Biochemist: What is the starting design, and how does it sit on the target?

The target, signal recognition particle 19 kDa protein from Thermoprotei: MGGSKRVVVVWPQYLDLTLPRRLGRKLPKNYSVAKPTLDELVSACKELKLECVAERDAKYCRTWYLGGSGRIIIHVSDDVRKLDLLKALSNKIRELRAMSSRSLPRSER

The starting nanobody: QVQLVESGGGLVQAGGSLRLSCAASGFTISGLYMAWYRQAPGKEREWVAAIFGSGSSTKYADSVKGRFTISRDNAKNTVYLQMNSLKPEDTAVYYCYVLYYGSYWGQGTQVTVSA

Structure prediction before any mutation:
Amino acid sequence: MGGSKRVVVVWPQYLDLTLPRRLGRKLPKNYSVAKPTLDELVSACKELKLECVAERDAKYCRTWYLGGSGRIIIHVSDDVRKLDLLKALSNKIRELRAMSSRSLPRSER
Amino acid sequence: QVQLVESGGGLVQAGGSLRLSCAASGFTISGLYMAWYRQAPGKEREWVAAIFGSGSSTKYADSVKGRFTISRDNAKNTVYLQMNSLKPEDTAVYYCYVLYYGSYWGQGTQVTVSA
Repeated sequence: MGGSKRVVVVWPQYLDLTLPRRLGRKLPKNYSVAKPTLDELVSACKELKLECVAERDAKYCRTWYLGGSGRIIIHVSDDVRKLDLLKALSNKIRELRAMSSRSLPRSER
Repeated sequence: QVQLVESGGGLVQAGGSLRLSCAASGFTISGLYMAWYRQAPGKEREWVAAIFGSGSSTKYADSVKGRFTISRDNAKNTVYLQMNSLKPEDTAVYYCYVLYYGSYWGQGTQVTVSA
């Protein structure tokens, strides 16, 4: 239900195209990106104007043995569905990767 | 085909109000991140306001906070920007933005605020 704030924990593994769902991917592959990093999550969160805190030392339980990935803690209102938030983060990372070669926002249409 | 069409721009005296509309087609806006940006002559395009979720997750640039309100009507597939207490420095082309697989922009609508 909307109207109050809540905390959503987002792990890079949630958006990772290269992982099967059993290892933590929460998005369908067509909404996912390959090997997203914590820095990319932080950048995406800033670009979406979301209130976020990074926890660099956190290790995801299903892939901890590959080294820590960190995680991001996002404060959103209750009316923001987790799936929509994950899609937005993934889509923003995709955009930022594309923009890194041009240093400019994407053009209209 | 993702399209955004802005409307509602025009000439208004300082202190006046305008409501911009952004009609979306080719996708459903529900749950998507949508925003308004503006660009004044000779300046970089700047973020103005954003809406996420069903409508209560909104953010505003400091320069418009308290004067502008972003909202959405999912049934009409439309995002609005209510602009009150307009100032000459609000003069710009206003662009609708959606994040959907990628970034998409409308054509822009001119807002001119006279002293």

Structural biologist: All structures and binding effects here are predicted, not measured. Numbering runs sequentially along each chain, without an antibody scheme. The binder's CDR2 hydrogen-bonds to target D79 and rests F52 against V80, D84, L85 and A88. CDR3 lies along the target helix bearing N91, K92 and E95, while CDR1 and the framework meet target L48 and K49.

Biochemist: How does Y33F/Y97W compare with that?

Structural biologist: It is far inferior by the score. Binder Y33, in CDR1, leans on target L48, and Y97, in CDR3, hydrogen-bonds to target K92 and E95. Both hydroxyls go, and the variant has no reliable placement, so neither edit can be singled out.

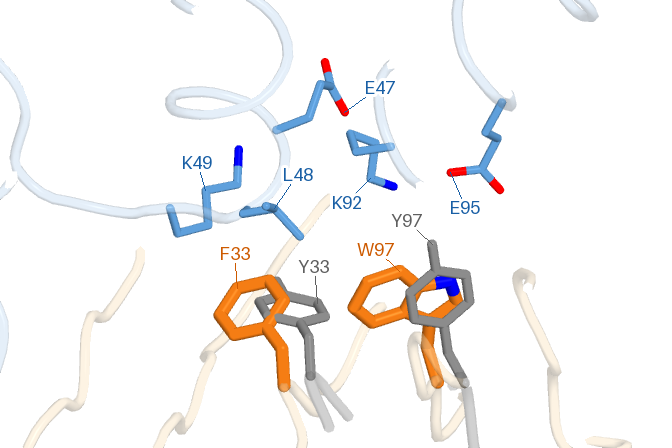
Y33F/Y97W near target L48, K92 and E95, with old side chains gray, new ones orange and target residues blue. In every panel, a dashed line is a polar contact in that particular model; the text counts only contacts that most of the models share.

Biochemist: What about Y101R, in CDR3?

Structural biologist: The score is level, so the start remains the current lead. Like tyrosine, arginine packs against and hydrogen-bonds to target Y31, and its backbone still bonds to target R94. A ring seems dispensable here.

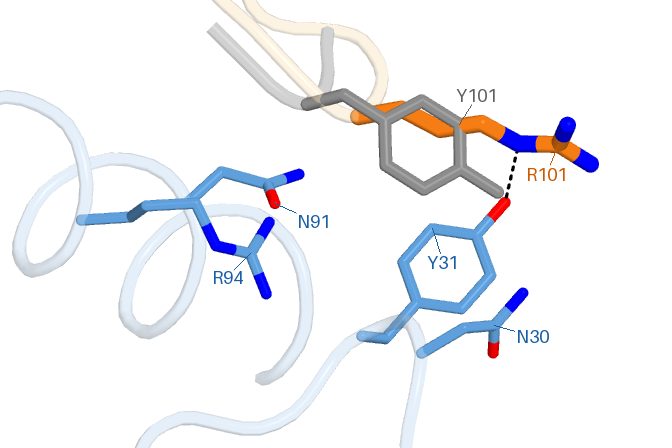
Y101R beside target Y31 and R94.

Biochemist: And Y100D/Y101Q?

Structural biologist: This variant is superior by the score and becomes the current lead. Binder Y100 only grazes target N91, and aspartate merely brushes N91 and Y31. Q101 stays against target Y31, exchanging that hydrogen bond for one to the backbone of N30, while its own backbone bonds to N91 as well as R94. Either edit could be responsible.

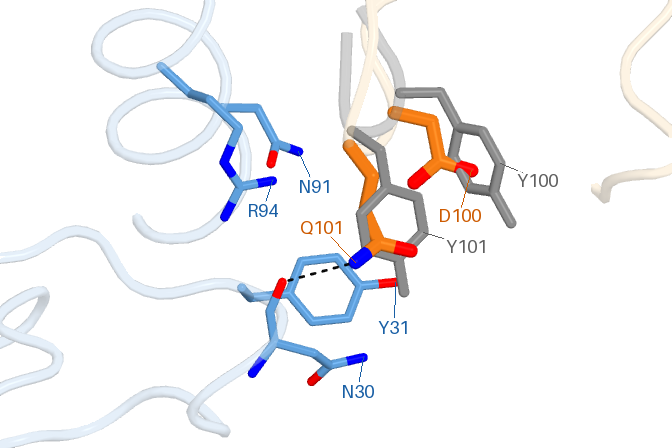
Y100D/Y101Q with target N30, Y31, N91 and R94.

Biochemist: What does S57R/L99I do?

Structural biologist: By the score it is far inferior, with no dependable pose. Binder S57 sits at the edge of CDR2's contact, whereas L99 nestles against target A88, N91 and K92. Isoleucine branches closer to the backbone and may fit badly, but the bulky arginine could also be the cause.

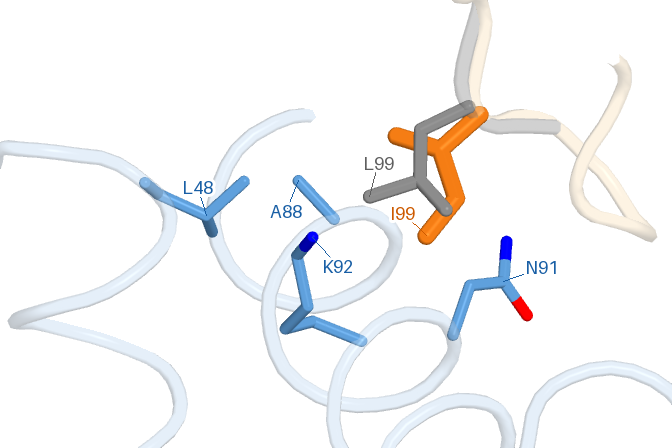
L99I near target A88, N91 and K92.

Biochemist: How about Y33R alone?

Structural biologist: That edit is far inferior by the score. The ring against target L48 gives way to a flexible, charged chain, and no convincing complex emerges. I infer that this greasy spot suits a positive charge poorly.

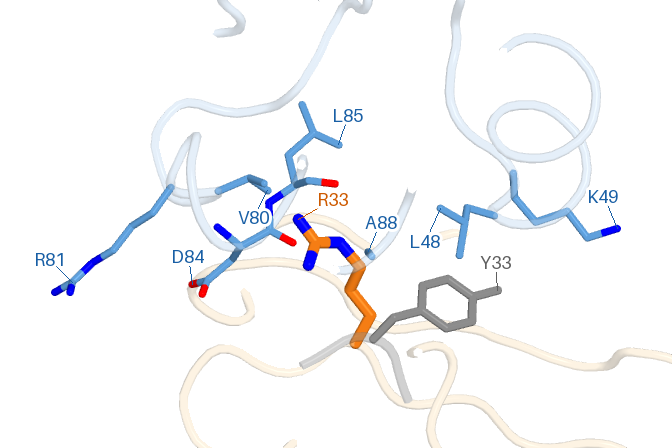
Y33R laid onto the earlier design's pose, near target L48, K49 and L85.

Biochemist: And S56K/L99W?

Structural biologist: The score rates it far inferior, and its placement is uncertain. Lysine removes the hydroxyl that binder S56 offers target D79, and tryptophan puts a large double ring where leucine meets the target helix. Either change might disrupt the fit.

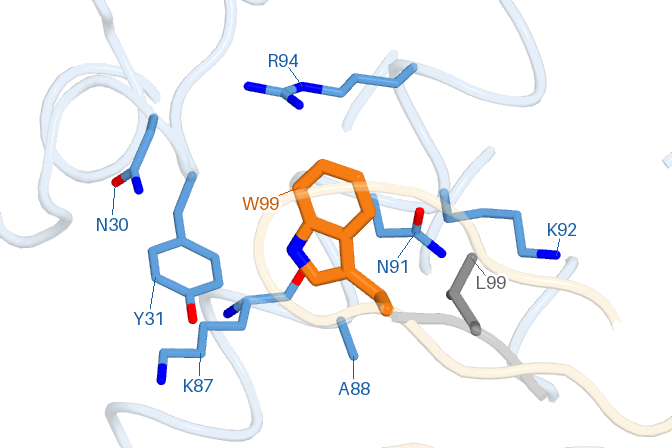
L99W with target A88, N91 and K92.

Biochemist: What happens with G53D/S57F, both in CDR2?

Structural biologist: It is roughly equal by the score, so the current lead stays. Both positions start with only glancing contact. F57 now packs against target L50, V76, S77 and V80, and D53 bonds to the backbone of target R81 but sits near negatively charged D84. Binder F52 gains target L50 while losing V80, L85 and A88. The gains and costs may cancel.

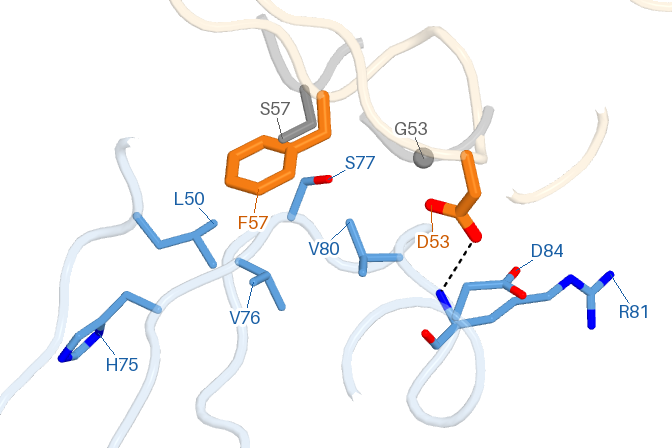
G53D/S57F among target L50, V76, V80, R81 and D84.

Biochemist: And S54H/T58L?

Structural biologist: The score is essentially unchanged, and neither edit is kept. Histidine retains one backbone hydrogen bond to target D79 and leans on it, perhaps making up for serine's other bonds there. Binder position 58 makes no lasting contact either way.

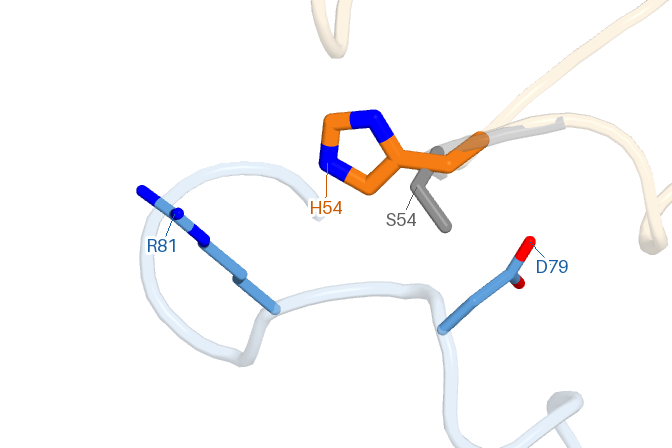
S54H beside target D79 and R81.

Biochemist: What about M34A, in CDR1?

Structural biologist: Superior by the score, it joins the current lead. Neither side chain has a steady hold on the target. A backbone bond to target N91 passes from binder Q101 to D100, and binder S103 now packs against target E95. The loops may settle differently, but the contacts don't clearly explain the gain.

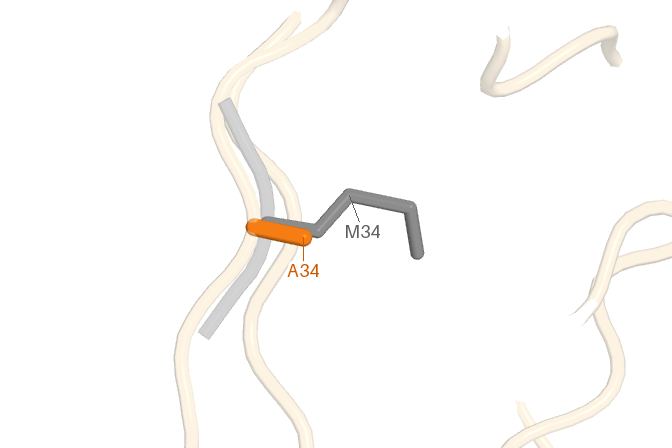
M34A, with no target residue close enough to draw.

Biochemist: How does G53Y/Q101L fare?

Structural biologist: It is inferior by the score. Y53 spreads over target D79, V80, R81 and D84, but binder F52, S54 and L99 each lose a contact. L101 still touches target Y31, yet its side chain cannot hydrogen-bond to N30. Crowding in CDR2 or that missing bond could account for it.

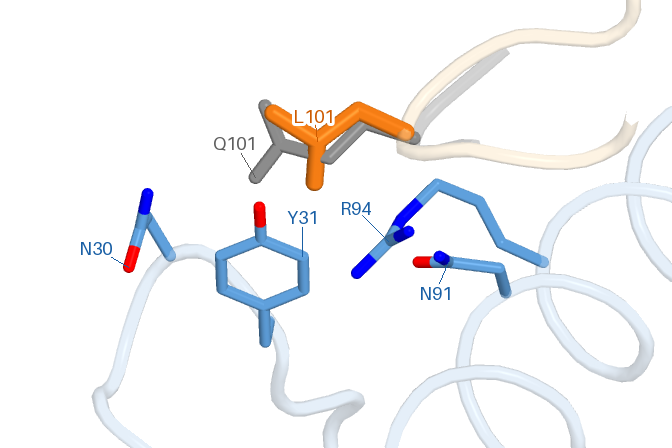
Q101L near target N30 and Y31.

Biochemist: And S54H/S103G?

Structural biologist: The score marks this variant as inferior. Here H54 leaves target D79 for R81, and binder G55 loses D79 too. In CDR3, glycine holds target E95 only through its backbone, where serine offers a hydroxyl and packing, and binder Q101 loses target N30 and Y31. Since S54H appears in an earlier tie, I suspect S103G, though histidine's changed position clouds that.

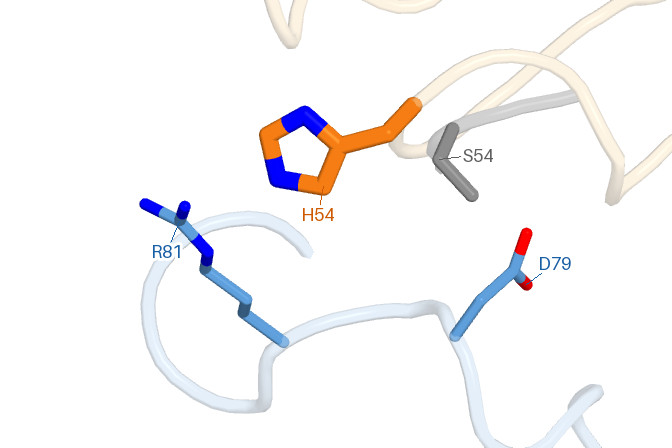
S54H with target D79 and R81.

Biochemist: What does Y33F/Q101Y give?

Structural biologist: A variant that is superior by the score and becomes the current lead. F33 packs against target L48 as tyrosine does, and a wholly nonpolar ring may suit that leucine better. The restored Y101 gives up glutamine's bond to target N30 but lies against Y31 and R94. With F33 tolerated, Y97W becomes the likelier cause of the first variant's result.

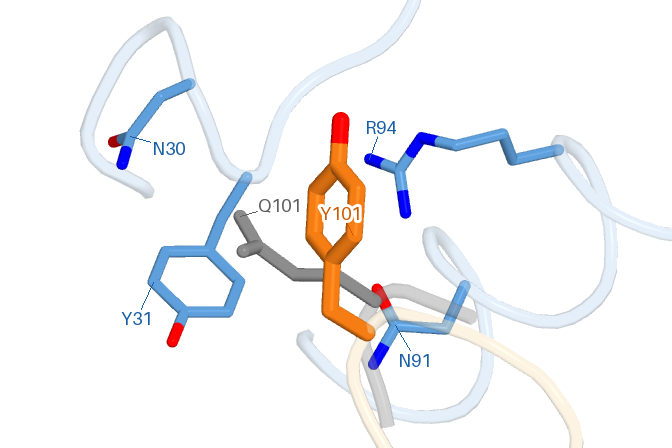
Q101Y beside target N30, Y31 and R94.

Biochemist: And F33Y/Y101E?

Structural biologist: By the score, far inferior. Y33 adds a hydrogen bond to the backbone of target L48. E101 keeps target Y31 but swaps packing against R94 for a backbone bond, and binder S54 loses one bond to target D79. These shifts seem small for such a drop; a second negative charge beside binder D100 may contribute.

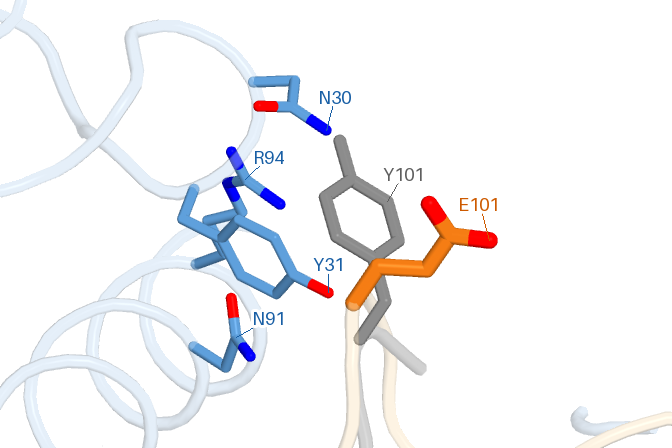
Y101E near target Y31 and R94.

Biochemist: What about L99F/Y101T?

Structural biologist: This pair is far inferior by the score and yields no trustworthy pose. Phenylalanine may be too broad for leucine's place against target A88, N91 and K92, and threonine too short to cover Y31 and R94. Every L99 replacement so far fares this way, though always with a second edit.

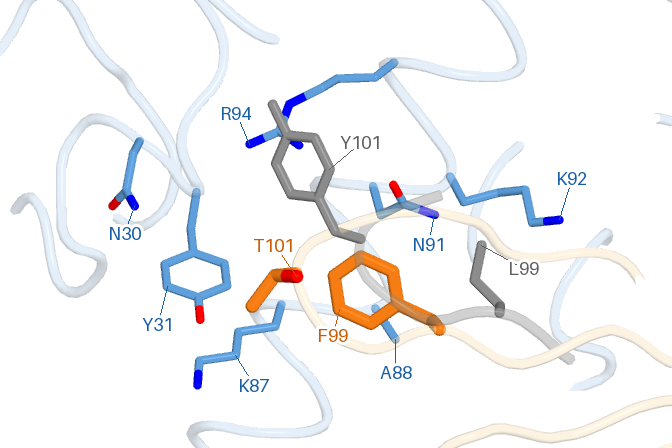
L99F/Y101T with target Y31, A88, N91, K92 and R94.

Biochemist: And Y101Q by itself?

Structural biologist: It ties by the score, so Y101 stays. Glutamine keeps target Y31 and trades packing against R94 for a bond to the backbone of N30. That near equivalence suggests Y100D and Y33F supply the gains in their respective pairs.

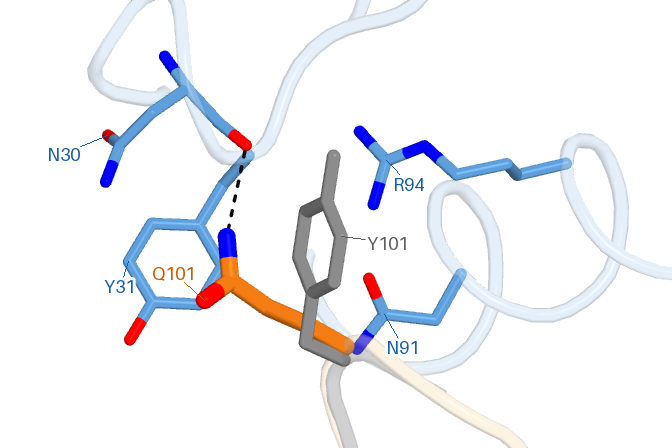
Y101Q beside target N30, Y31 and R94.

Biochemist: How does F52P/Y101F do?

Structural biologist: The score finds it far inferior, and the binder has no settled placement. Proline removes the CDR2 ring covering target L50, V80, L85 and A88, and restricts the backbone. That seems more damaging than losing a hydroxyl at binder position 101, but the edits aren't separated.

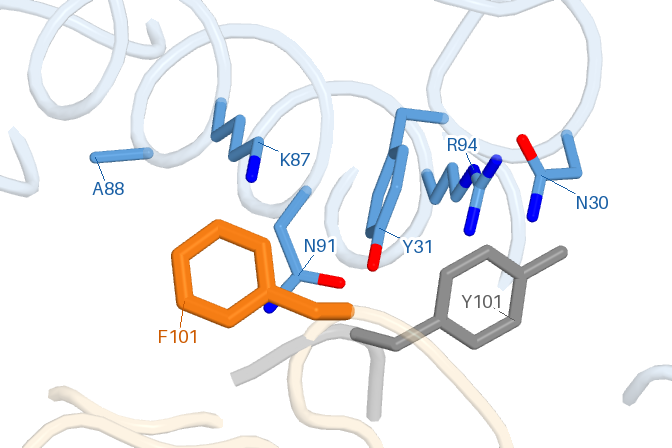
Y101F near target Y31, N91 and R94.

Biochemist: And F33Y/S54D?

Structural biologist: Inferior by the score. Y33 still rests on target L48. D54 keeps just one of serine's hydrogen bonds to target D79 and brings two negative charges together. That repulsion and the loss of F33 may both matter.

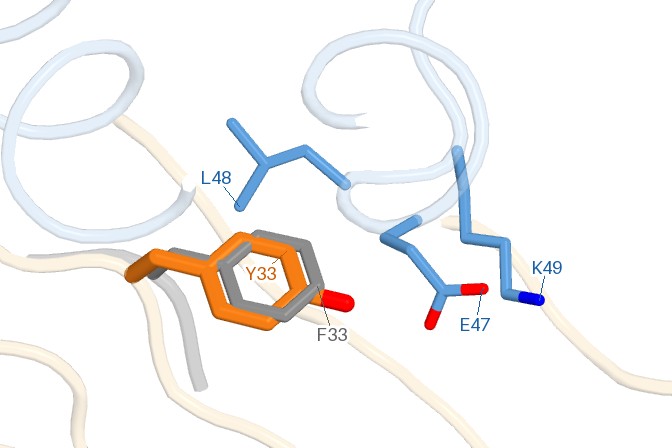
F33Y beside target E47, L48 and K49.

Biochemist: Which design is best overall?

Structural biologist: The one carrying Y33F/M34A/Y100D, with tyrosine back at 101. It is far superior to the start by the score, and its predicted interface is confident.

Its sequence: QVQLVESGGGLVQAGGSLRLSCAASGFTISGLFAAWYRQAPGKEREWVAAIFGSGSSTKYADSVKGRFTISRDNAKNTVYLQMNSLKPEDTAVYYCYVLDYGSYWGQGTQVTVSA

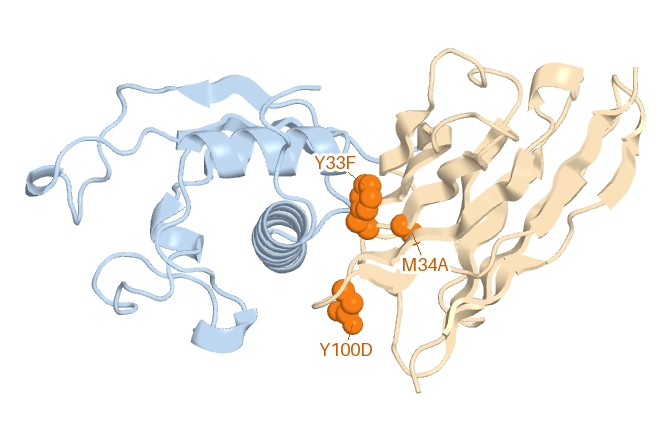
The whole final complex, with the target pale blue, the binder pale orange and side chains that differ from the start as orange spheres.

Biochemist: So what does this target want from a binder?

Structural biologist: The predictions favor nonpolar side chains on its hydrophobic patches: binder F33 on target L48, F52 over L50, V80, L85 and A88, and L99 against the helix at A88, N91 and K92. Around these they favor hydrogen bonding, from the binder's small S54, G55 and S56 to target D79, and from Y97 and S103 to target E95, with Y97 also reaching K92. Binder W47, A50 and K59 flank target K49.

Binder position 101 accepts tyrosine, glutamine or arginine, all long and polar, against target Y31. Alanine at 34 and probably aspartate at 100 help, for reasons the contacts leave unclear.

The predictions disfavor arginine at binder position 33. Less certainly, because the edits come in pairs, they argue against replacing F52, Y97, L99 or S103, and against acidic residues at 54 or 101. Extra contacts at 53 and 57 bring no predicted gain in variants where established ones are lost.